# A nanobody against a Myroides DUF4258 protein

The surface this nanobody covers is made mostly of β-strands, with tyrosines and valines among polar and charged side chains, and a few loop residues at the margins. It belongs to a DUF4258 domain-containing protein from Myroides, and the sequence shown may be a single domain. All structures and binding effects here come from computation, not from experiment.

Target sequence: MKFKHSWRLYPLLLIFGVFFYFHITGKRKRMEFYERAINEKIIDSNDWQKRTITYYLESGLEINCTPVDHWNINVGDSLVKTENTALFTIYKKNTEGVYFRYGSFDL

Starting nanobody: QVQLAESGGGLVQPGGSLRLSCSASGGNTFISLWGWYRQAPGKQRELVASILVLRNDITNYADSVKGRFTISRDNVEKRVYLEMNNLKPEDTAVYYCNADADGKDYWGQGTQVTVSS

The two are predicted to dock like this:
């Protein structure tokens, strides 16, 4: 009789497994961004999630940003950062095709 | 703090060539954007060439120098170059090296280029 309730734990195990999965994948993505030197264009973006925008880089790296609006980072901008930092710099192209520093941000 | 030093300027005859060099010193700062600017007497400083350091570098040139000037970089040695060919009297100016690193803008003190017979 002690194990008659063990299958009642399956919903909790599923919930825990889901949280654990997202925790691990989220930490991996943040660490990958932190560790890598990046000098790439932003090729796509996605704002399906509330208060989050995801930027996709040429290498396939993803960057999740919140809050989005005050940064004004768009597809076509270039992202540059050195390794082992969360600080990155955005370069934008003016109407003449010349790139300029737009600003620096900390993720 | 990054410090920039230009070299390679001088006096040359029309149709001649010069190669400007700029070295960055101080700190372990990655240079994201290199630029060469020039200022002739009585004129505003203008962009001559720029190079944005990416997986594939992006270069831009002023229309007046396209096809004659070439910008290149060596970020391992923290240097940028401007190869100037087929020089004309209107290219006479003080040439300034510009570098952007860690969200900060750095300038050299300039090197004089004079194109005259």
């Amino acid at each position: 009789m002690k194990f008659k309730h063990s299958w009642r734990l399956y919903p909790l195990l599923l919930i825990f497994g889901v949280f654990f999965y997202f925790h691990i994948t989220g930490k991996r993505k943040r660490m990958e961004f932190y560790e890598r030197a990046i000098n790439e264009k932003i090729i796509d973006s996605n704002d399906w999630q509330k208060r989050t925008i995801t930027y996709y880089l040429e290498s396939g790296l993803e960057i999740n940003c919140t809050p989005v609006d005050h940064w004004n980072i768009n597809v076509g901008d270039s992202l540059v950062k050195t390794e082992n930092t969360a600080l990155f710099t955005i370069y934008k192209k003016n109407t003449e095709g010349v790139y300029f520093r737009y600003g620096s941000f900390d993720l | 703090q990054v410090q920039l030093a230009e070299s390679g300027g001088g006096l040359v005859q029309p149709g001649g060539s010069l190669r400007l060099s700029c070295s960055a010193s101080g700190g372990n700062t990655f240079i994201s954007l290199w630029g060469w600017y020039r200022q002739a007497p009585g004129k505003q400083r203008e962009l001559v060439a720029s190079i944005l350091v990416l997986r594939n570098d992006i270069t831009n040139y002023a229309d007046s120098v396209k096809g004659r000037f070439t910008i290149s970089r060596d970020n391992v040695e923290k240097r940028v170059y401007l190869e100037m060919n087929n020089l004309k009297p209107e290219d006479t100016a003080v040439y300034y090296c510009n570098a952007d690193a860690d969200g900060k803008d750095y300038w050299g003190q300039g090197t004089q280029v004079t194109v005259s017979s």

Residues are numbered sequentially along each chain, not by an antibody scheme. In the starting model, the binder's CDR1 lies on target V80 and Y91, CDR2 stretches from target N39 and E40 to Y99, and CDR3 meets target Y91 and R101. Framework residues touch target V98. Every swap is in the binder, and each mutant is built on and compared with the running best, initially the starting nanobody.

## The charged contacts and target Y91

R55K with G103Y leaves predicted affinity about the same, and neither swap is kept. Lysine reproduces what arginine does in CDR2: a backbone-to-backbone hydrogen bond with target N39, plus packing and a salt bridge with target E40. In CDR3, the tyrosine retains glycine's backbone hydrogen bond to target R101 and adds contact with target L87 and S104, with no net benefit for the pair.

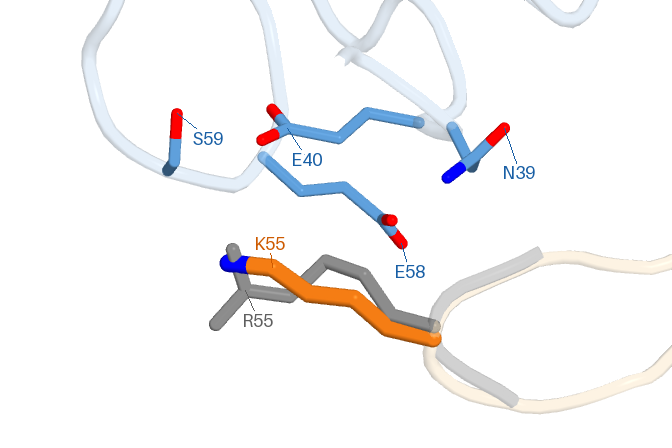
R55K near target N39, E40, E58 and S59, with the old side chain in gray, the new one in orange and target residues in blue. The close-ups each come from a single predicted structure, whose polar contacts are dashed; the description keeps to bonds found in a majority of the models.

L33Y with D100W is strongly disfavored by the calculation and is dropped. Binder L33 and D100 both lie against target Y91, and the aspartate also hydrogen-bonds to it and forms a salt bridge with target R101. The mutant has no reliable bound model. Crowding by the larger rings or loss of the charge could be responsible.

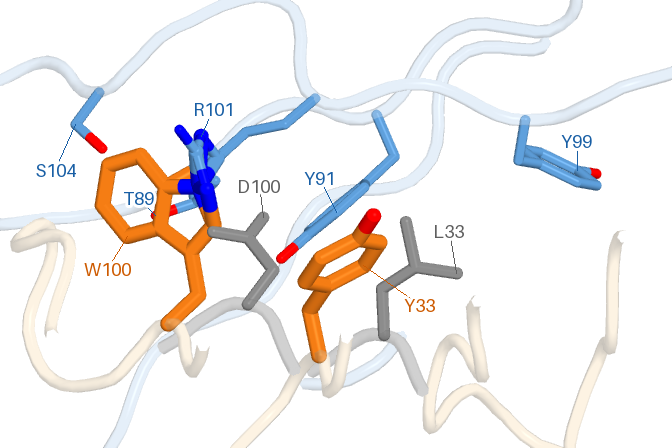
D100W and L33Y near target T89, Y91, Y99, R101 and S104.

With D100N and K104V, the modelled interaction gets much weaker, so both are discarded. No convincing complex emerges. Asparagine is close to aspartate in shape but cannot form a salt bridge with target R101, whereas binder K104 only grazes that arginine. The lost negative charge is the likelier cause, though this pair cannot establish it.

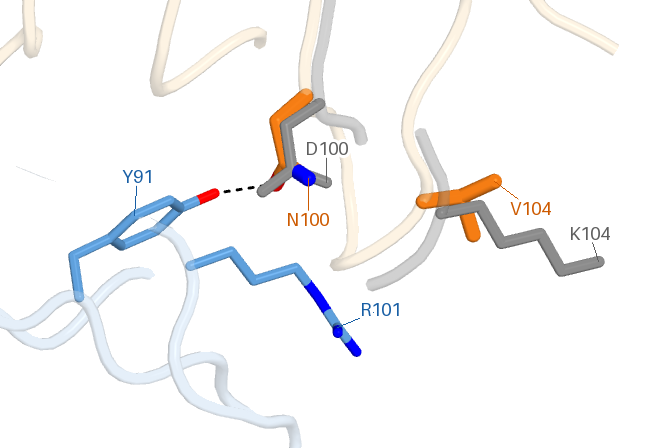
D100N and K104V near target Y91 and R101.

## The CDR2 side

L54F is predicted to impair binding severely and is not kept. The leucine nestles against target N39, E40 and S78, and with phenylalanine the binder has no dependable placement. Since both side chains are hydrophobic, the problem is probably the size and rigidity of the ring.

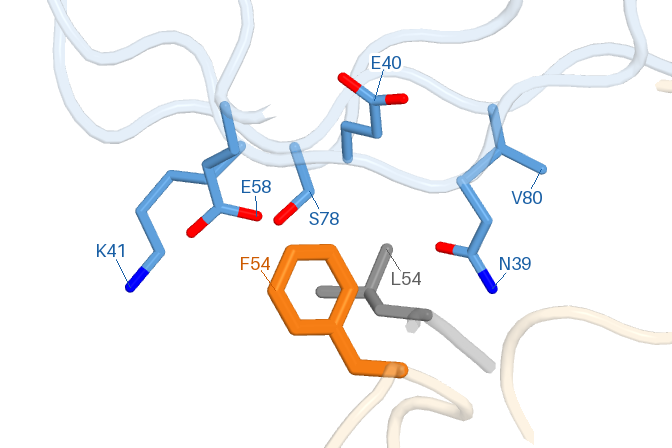
L54F near target N39, E40, K41, E58, S78 and V80.

I58Y is predicted to improve binding and becomes the running best. Isoleucine rests on target Y99 alone. Tyrosine keeps that contact, extends to target K93 and hydrogen-bonds to the backbone of target G97, while binder V53 gains a backbone hydrogen bond to target N39. A long aromatic side chain with a polar tip seems to suit this spot, where it can both cover nonpolar surface and reach an exposed backbone group.

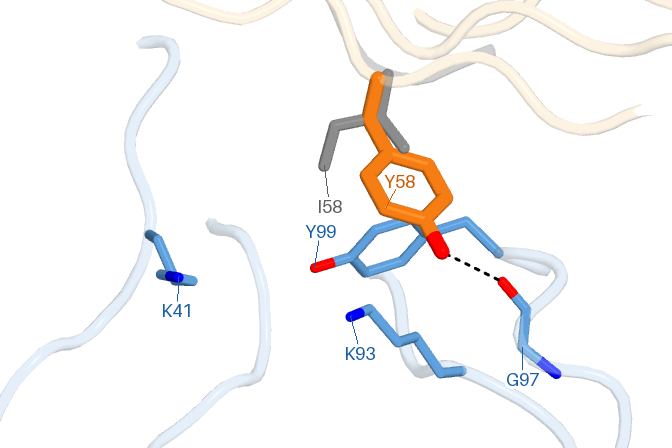
I58Y near target K41, K93, G97 and Y99.

## The middle of the sheet and the CDR3 flank

D105S makes little difference to predicted affinity, and the aspartate stays. Either side chain only brushes target R101, so there is little direct interaction to lose. Binder D100 no longer packs against that arginine, at no evident cost.

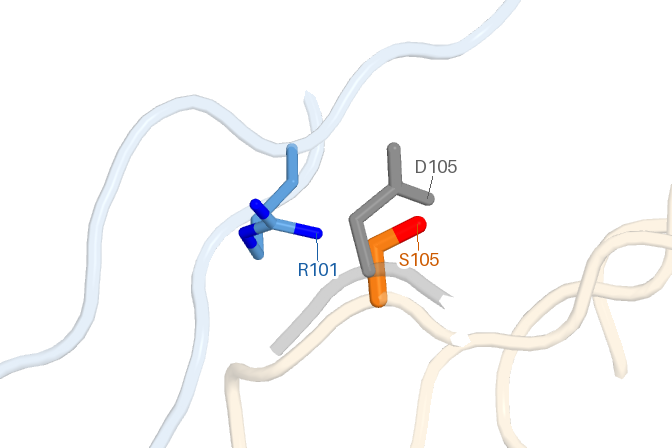
D105S near target R101.

For L33H, predicted affinity is far lower, and the swap is dropped. Leucine gives target Y91 a nonpolar partner, while the more polar, flat histidine yields no trustworthy complex. Together with the earlier mutant containing L33Y, this suggests that an aliphatic side chain fits here better than a ring.

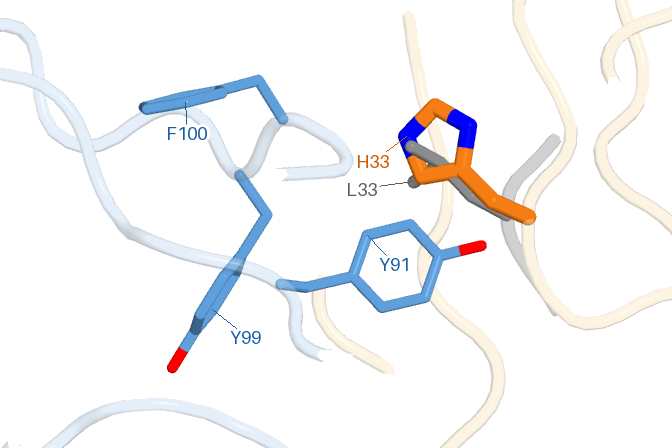
L33H near target Y91, Y99 and F100.

The calculation is indifferent to L52M, so leucine remains. Methionine, also hydrophobic and flexible, lies on the same target residues, Y91 and Y99. Binder L33 and L54 pick up contact with target Y99, while binder F30 leaves target T82 and binder V53 and L54 lose interactions with target N39. These shifts apparently balance.

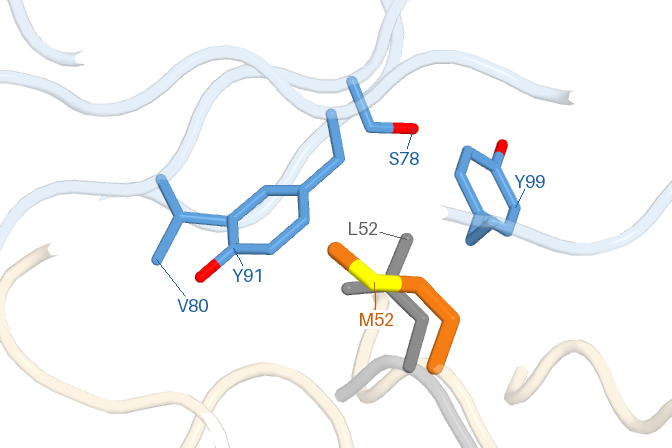
L52M near target S78, V80, Y91 and Y99.

With D102G and G103D, the modelled interaction gets stronger, and both join the running best. The aspartate at 102 has no stable target contact, but its glycine replacement makes a backbone hydrogen bond to target S104. Position 103 gives up its backbone bond to target R101 and now only skims it, while binder D105 gains a salt bridge to that arginine. Moving the glycine may let the loop settle differently, but neither swap can be credited alone.

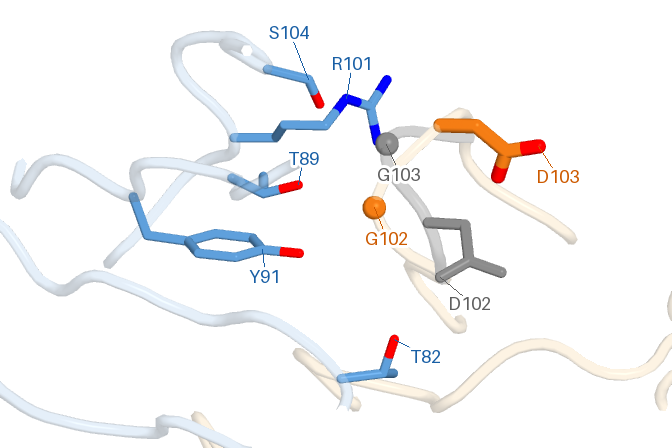
D102G and G103D near target T82, T89, Y91, R101 and S104.

## The edge at target N39 and the patch at V80

S32L with R55K makes the modelled interaction far weaker, and neither is carried forward. The serine sits against target Y91 and hydrogen-bonds to it, while the arginine pairs its backbone with target N39 and leans on target E40 and S59. The mutant cannot be placed with confidence. Since R55K appeared in an earlier neutral pair, suspicion falls on the leucine, which is bulkier than serine and has no side-chain hydrogen bond to offer.

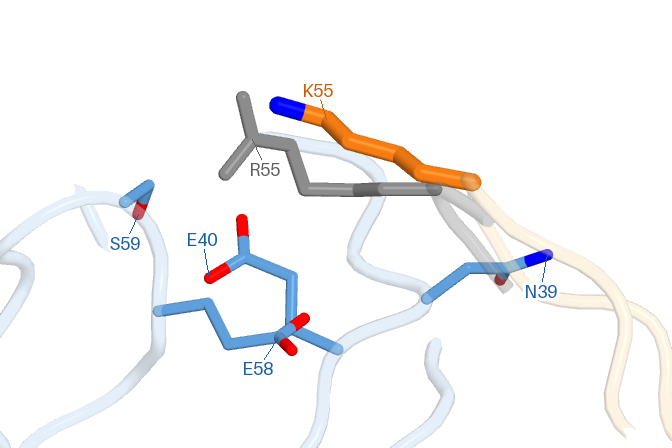
R55K near target N39, E40, E58 and S59.

Predicted affinity holds roughly level with R55N and G102E, and the running best is unchanged. Asparagine loses the packing on target E40 and S59 but preserves the backbone bond with target N39, hinting that position 55 depends little on its side chain. Glutamate at 102 finds no lasting contact, and binder D105 loses its salt bridge. Binder D103 may compensate by hydrogen-bonding to target S104 and, through its backbone, to target R101.

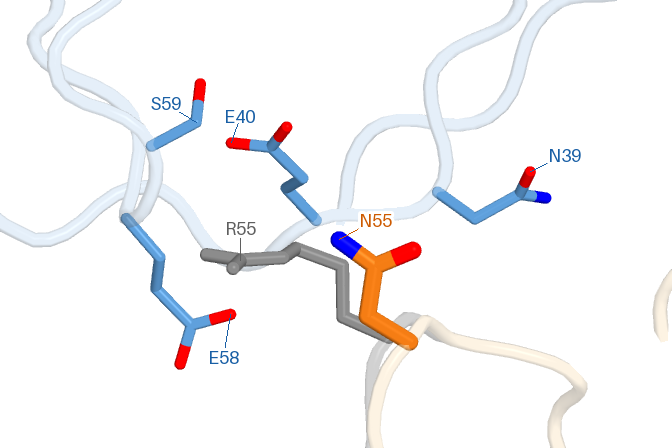
R55N near target N39, E40, E58 and S59.

S32N with V53I is favored by the calculation and becomes the running best. Asparagine retains serine's packing and hydrogen bond with target Y91 and also reaches target V80, as binder F30 withdraws from target V80 and N39. Valine at 53 hardly meets the target in the preceding model, whereas isoleucine makes a backbone hydrogen bond to target N39. Valine can make that bond too, so any effect of isoleucine on it is presumably through loop position. The gain belongs to the pair.

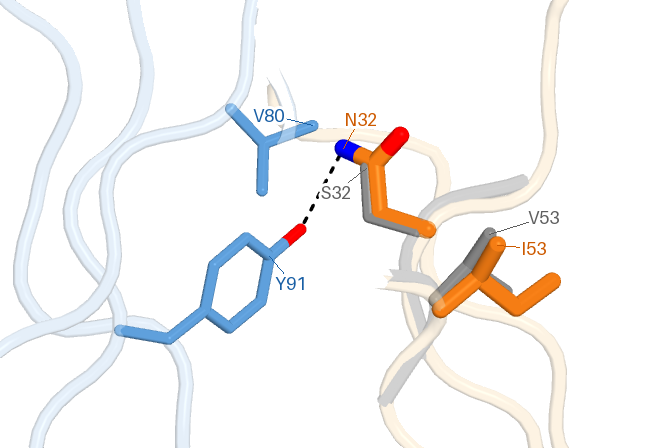
S32N and V53I near target V80 and Y91.

## Around target Y91 and V98

The combination of L33H and L52Y is predicted to impair binding heavily and is discarded. Both leucines cover target Y91, with binder L52 also on target Y99, and replacing them leaves no credible bound arrangement. L33H was already very damaging alone, so little can be concluded about tyrosine at 52.

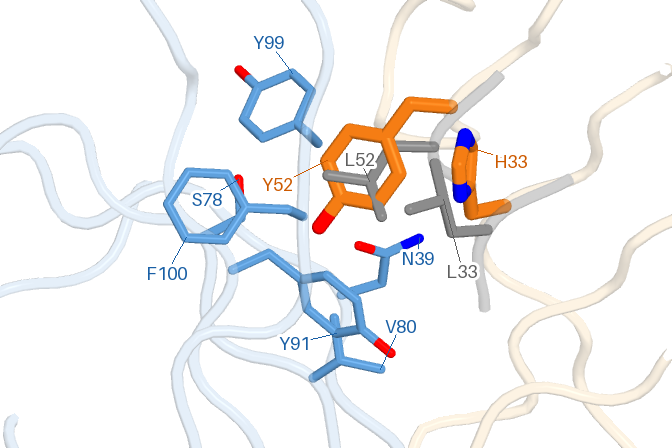
L52Y and L33H near target N39, S78, V80, Y91, Y99 and F100.

D100S gives much lower predicted affinity and is not retained. Serine still hydrogen-bonds to target Y91 and packs against Y91 and R101, but the salt bridge is gone. Binder N32 trades its hydrogen bond to target Y91 for one to N39, binder I53 loses its bond to target N39, and binder F30 leaves target T82. New contacts from binder L33 to target Y99 and F100 do not make up for this. Every replacement tried at binder position 100 removes the charge and appears in a sharply disfavored mutant, which points to the salt bridge as an anchor.

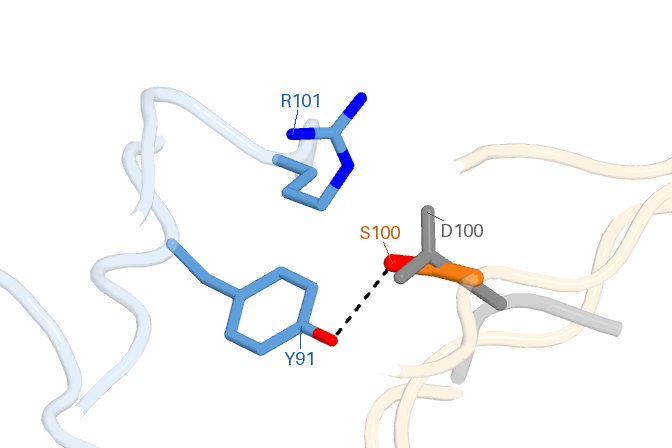
D100S near target Y91 and R101.

S50N with K104H is disfavored by the calculation, and both are dropped. Serine at 50 only grazes target V98, and asparagine adds merely a faint touch on target Y99. Histidine loses lysine's marginal contact with target R101. Farther away, binder R55 loses the salt bridge to target E40 that it makes in the running best. The local contacts do not explain the decline.

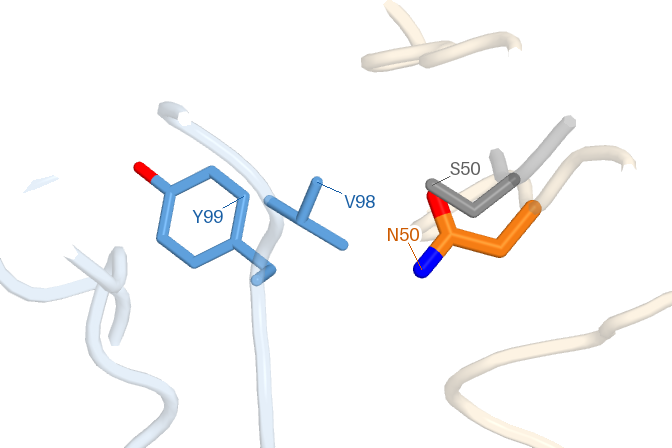
S50N near target V98 and Y99.

N32G makes the modelled interaction weaker, so asparagine stays. Glycine has no side chain to hydrogen-bond with target Y91 and scarcely touches Y91 or V80. Binder T29, I31 and L33 gain contacts with target T82, V80 and Y99, respectively, but binder F30, L47 and I53 lose theirs with target T82, V98 and N39. The polar side chain at 32 probably helps hold the binder in register.

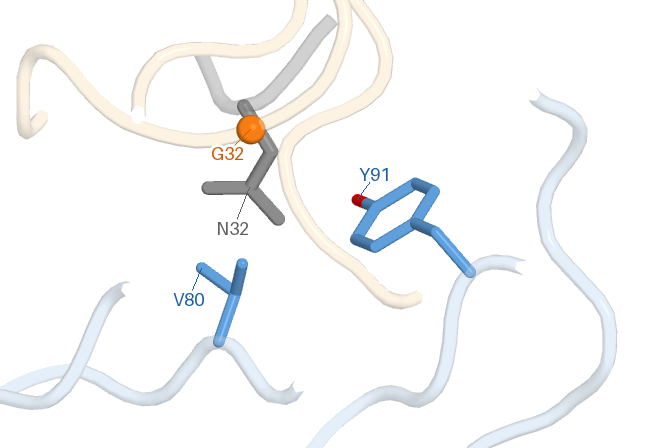
N32G near target V80 and Y91.

## The interface as a whole

The best design overall carries S32N, V53I, I58Y, D102G and G103D. Its predicted affinity is far higher than that of the starting nanobody, and its modelled interface is moderately confident.

Final nanobody: QVQLAESGGGLVQPGGSLRLSCSASGGNTFINLWGWYRQAPGKQRELVASILILRNDYTNYADSVKGRFTISRDNVEKRVYLEMNNLKPEDTAVYYCNADAGDKDYWGQGTQVTVSS

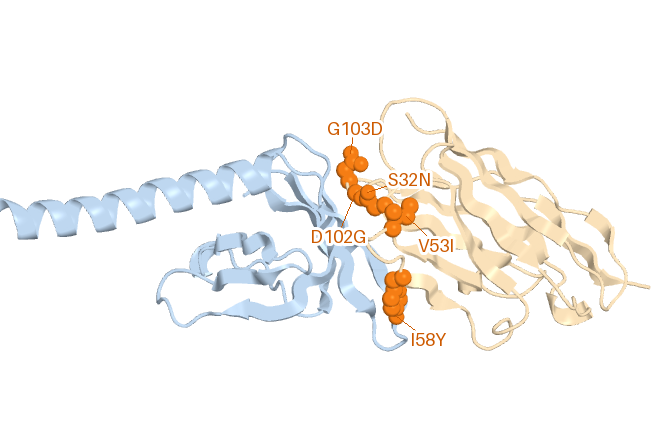
The final complex, with the target in pale blue, the binder in pale orange and side chains that differ from the start as orange spheres.

The predictions favor a binder organized around target Y91. Binder position 100 is best as aspartate, which hydrogen-bonds to that tyrosine and forms a salt bridge with target R101. Position 32 suits a small polar side chain that also bonds to the tyrosine, as serine and asparagine do. Leucine at 33 and leucine or methionine at 52 supply the nonpolar cover.

Toward the edges, the calculation favors tyrosine at binder position 58, spanning target K93, G97 and Y99, and leucine at 54 against target N39, E40 and S78. Binder positions 53 and 55 meet target N39 through their backbones, and lysine or asparagine at 55 each appears in a neutral pair. The CDR3 flank is comparatively tolerant, with G102 and D103 favored together.

The changes to avoid, as modelled, are removing the charge at binder position 100, putting a ring at 33 or 54, and stripping position 32 to glycine. Leucine at 32 is also suspect, as is the pairing of S50N with K104H.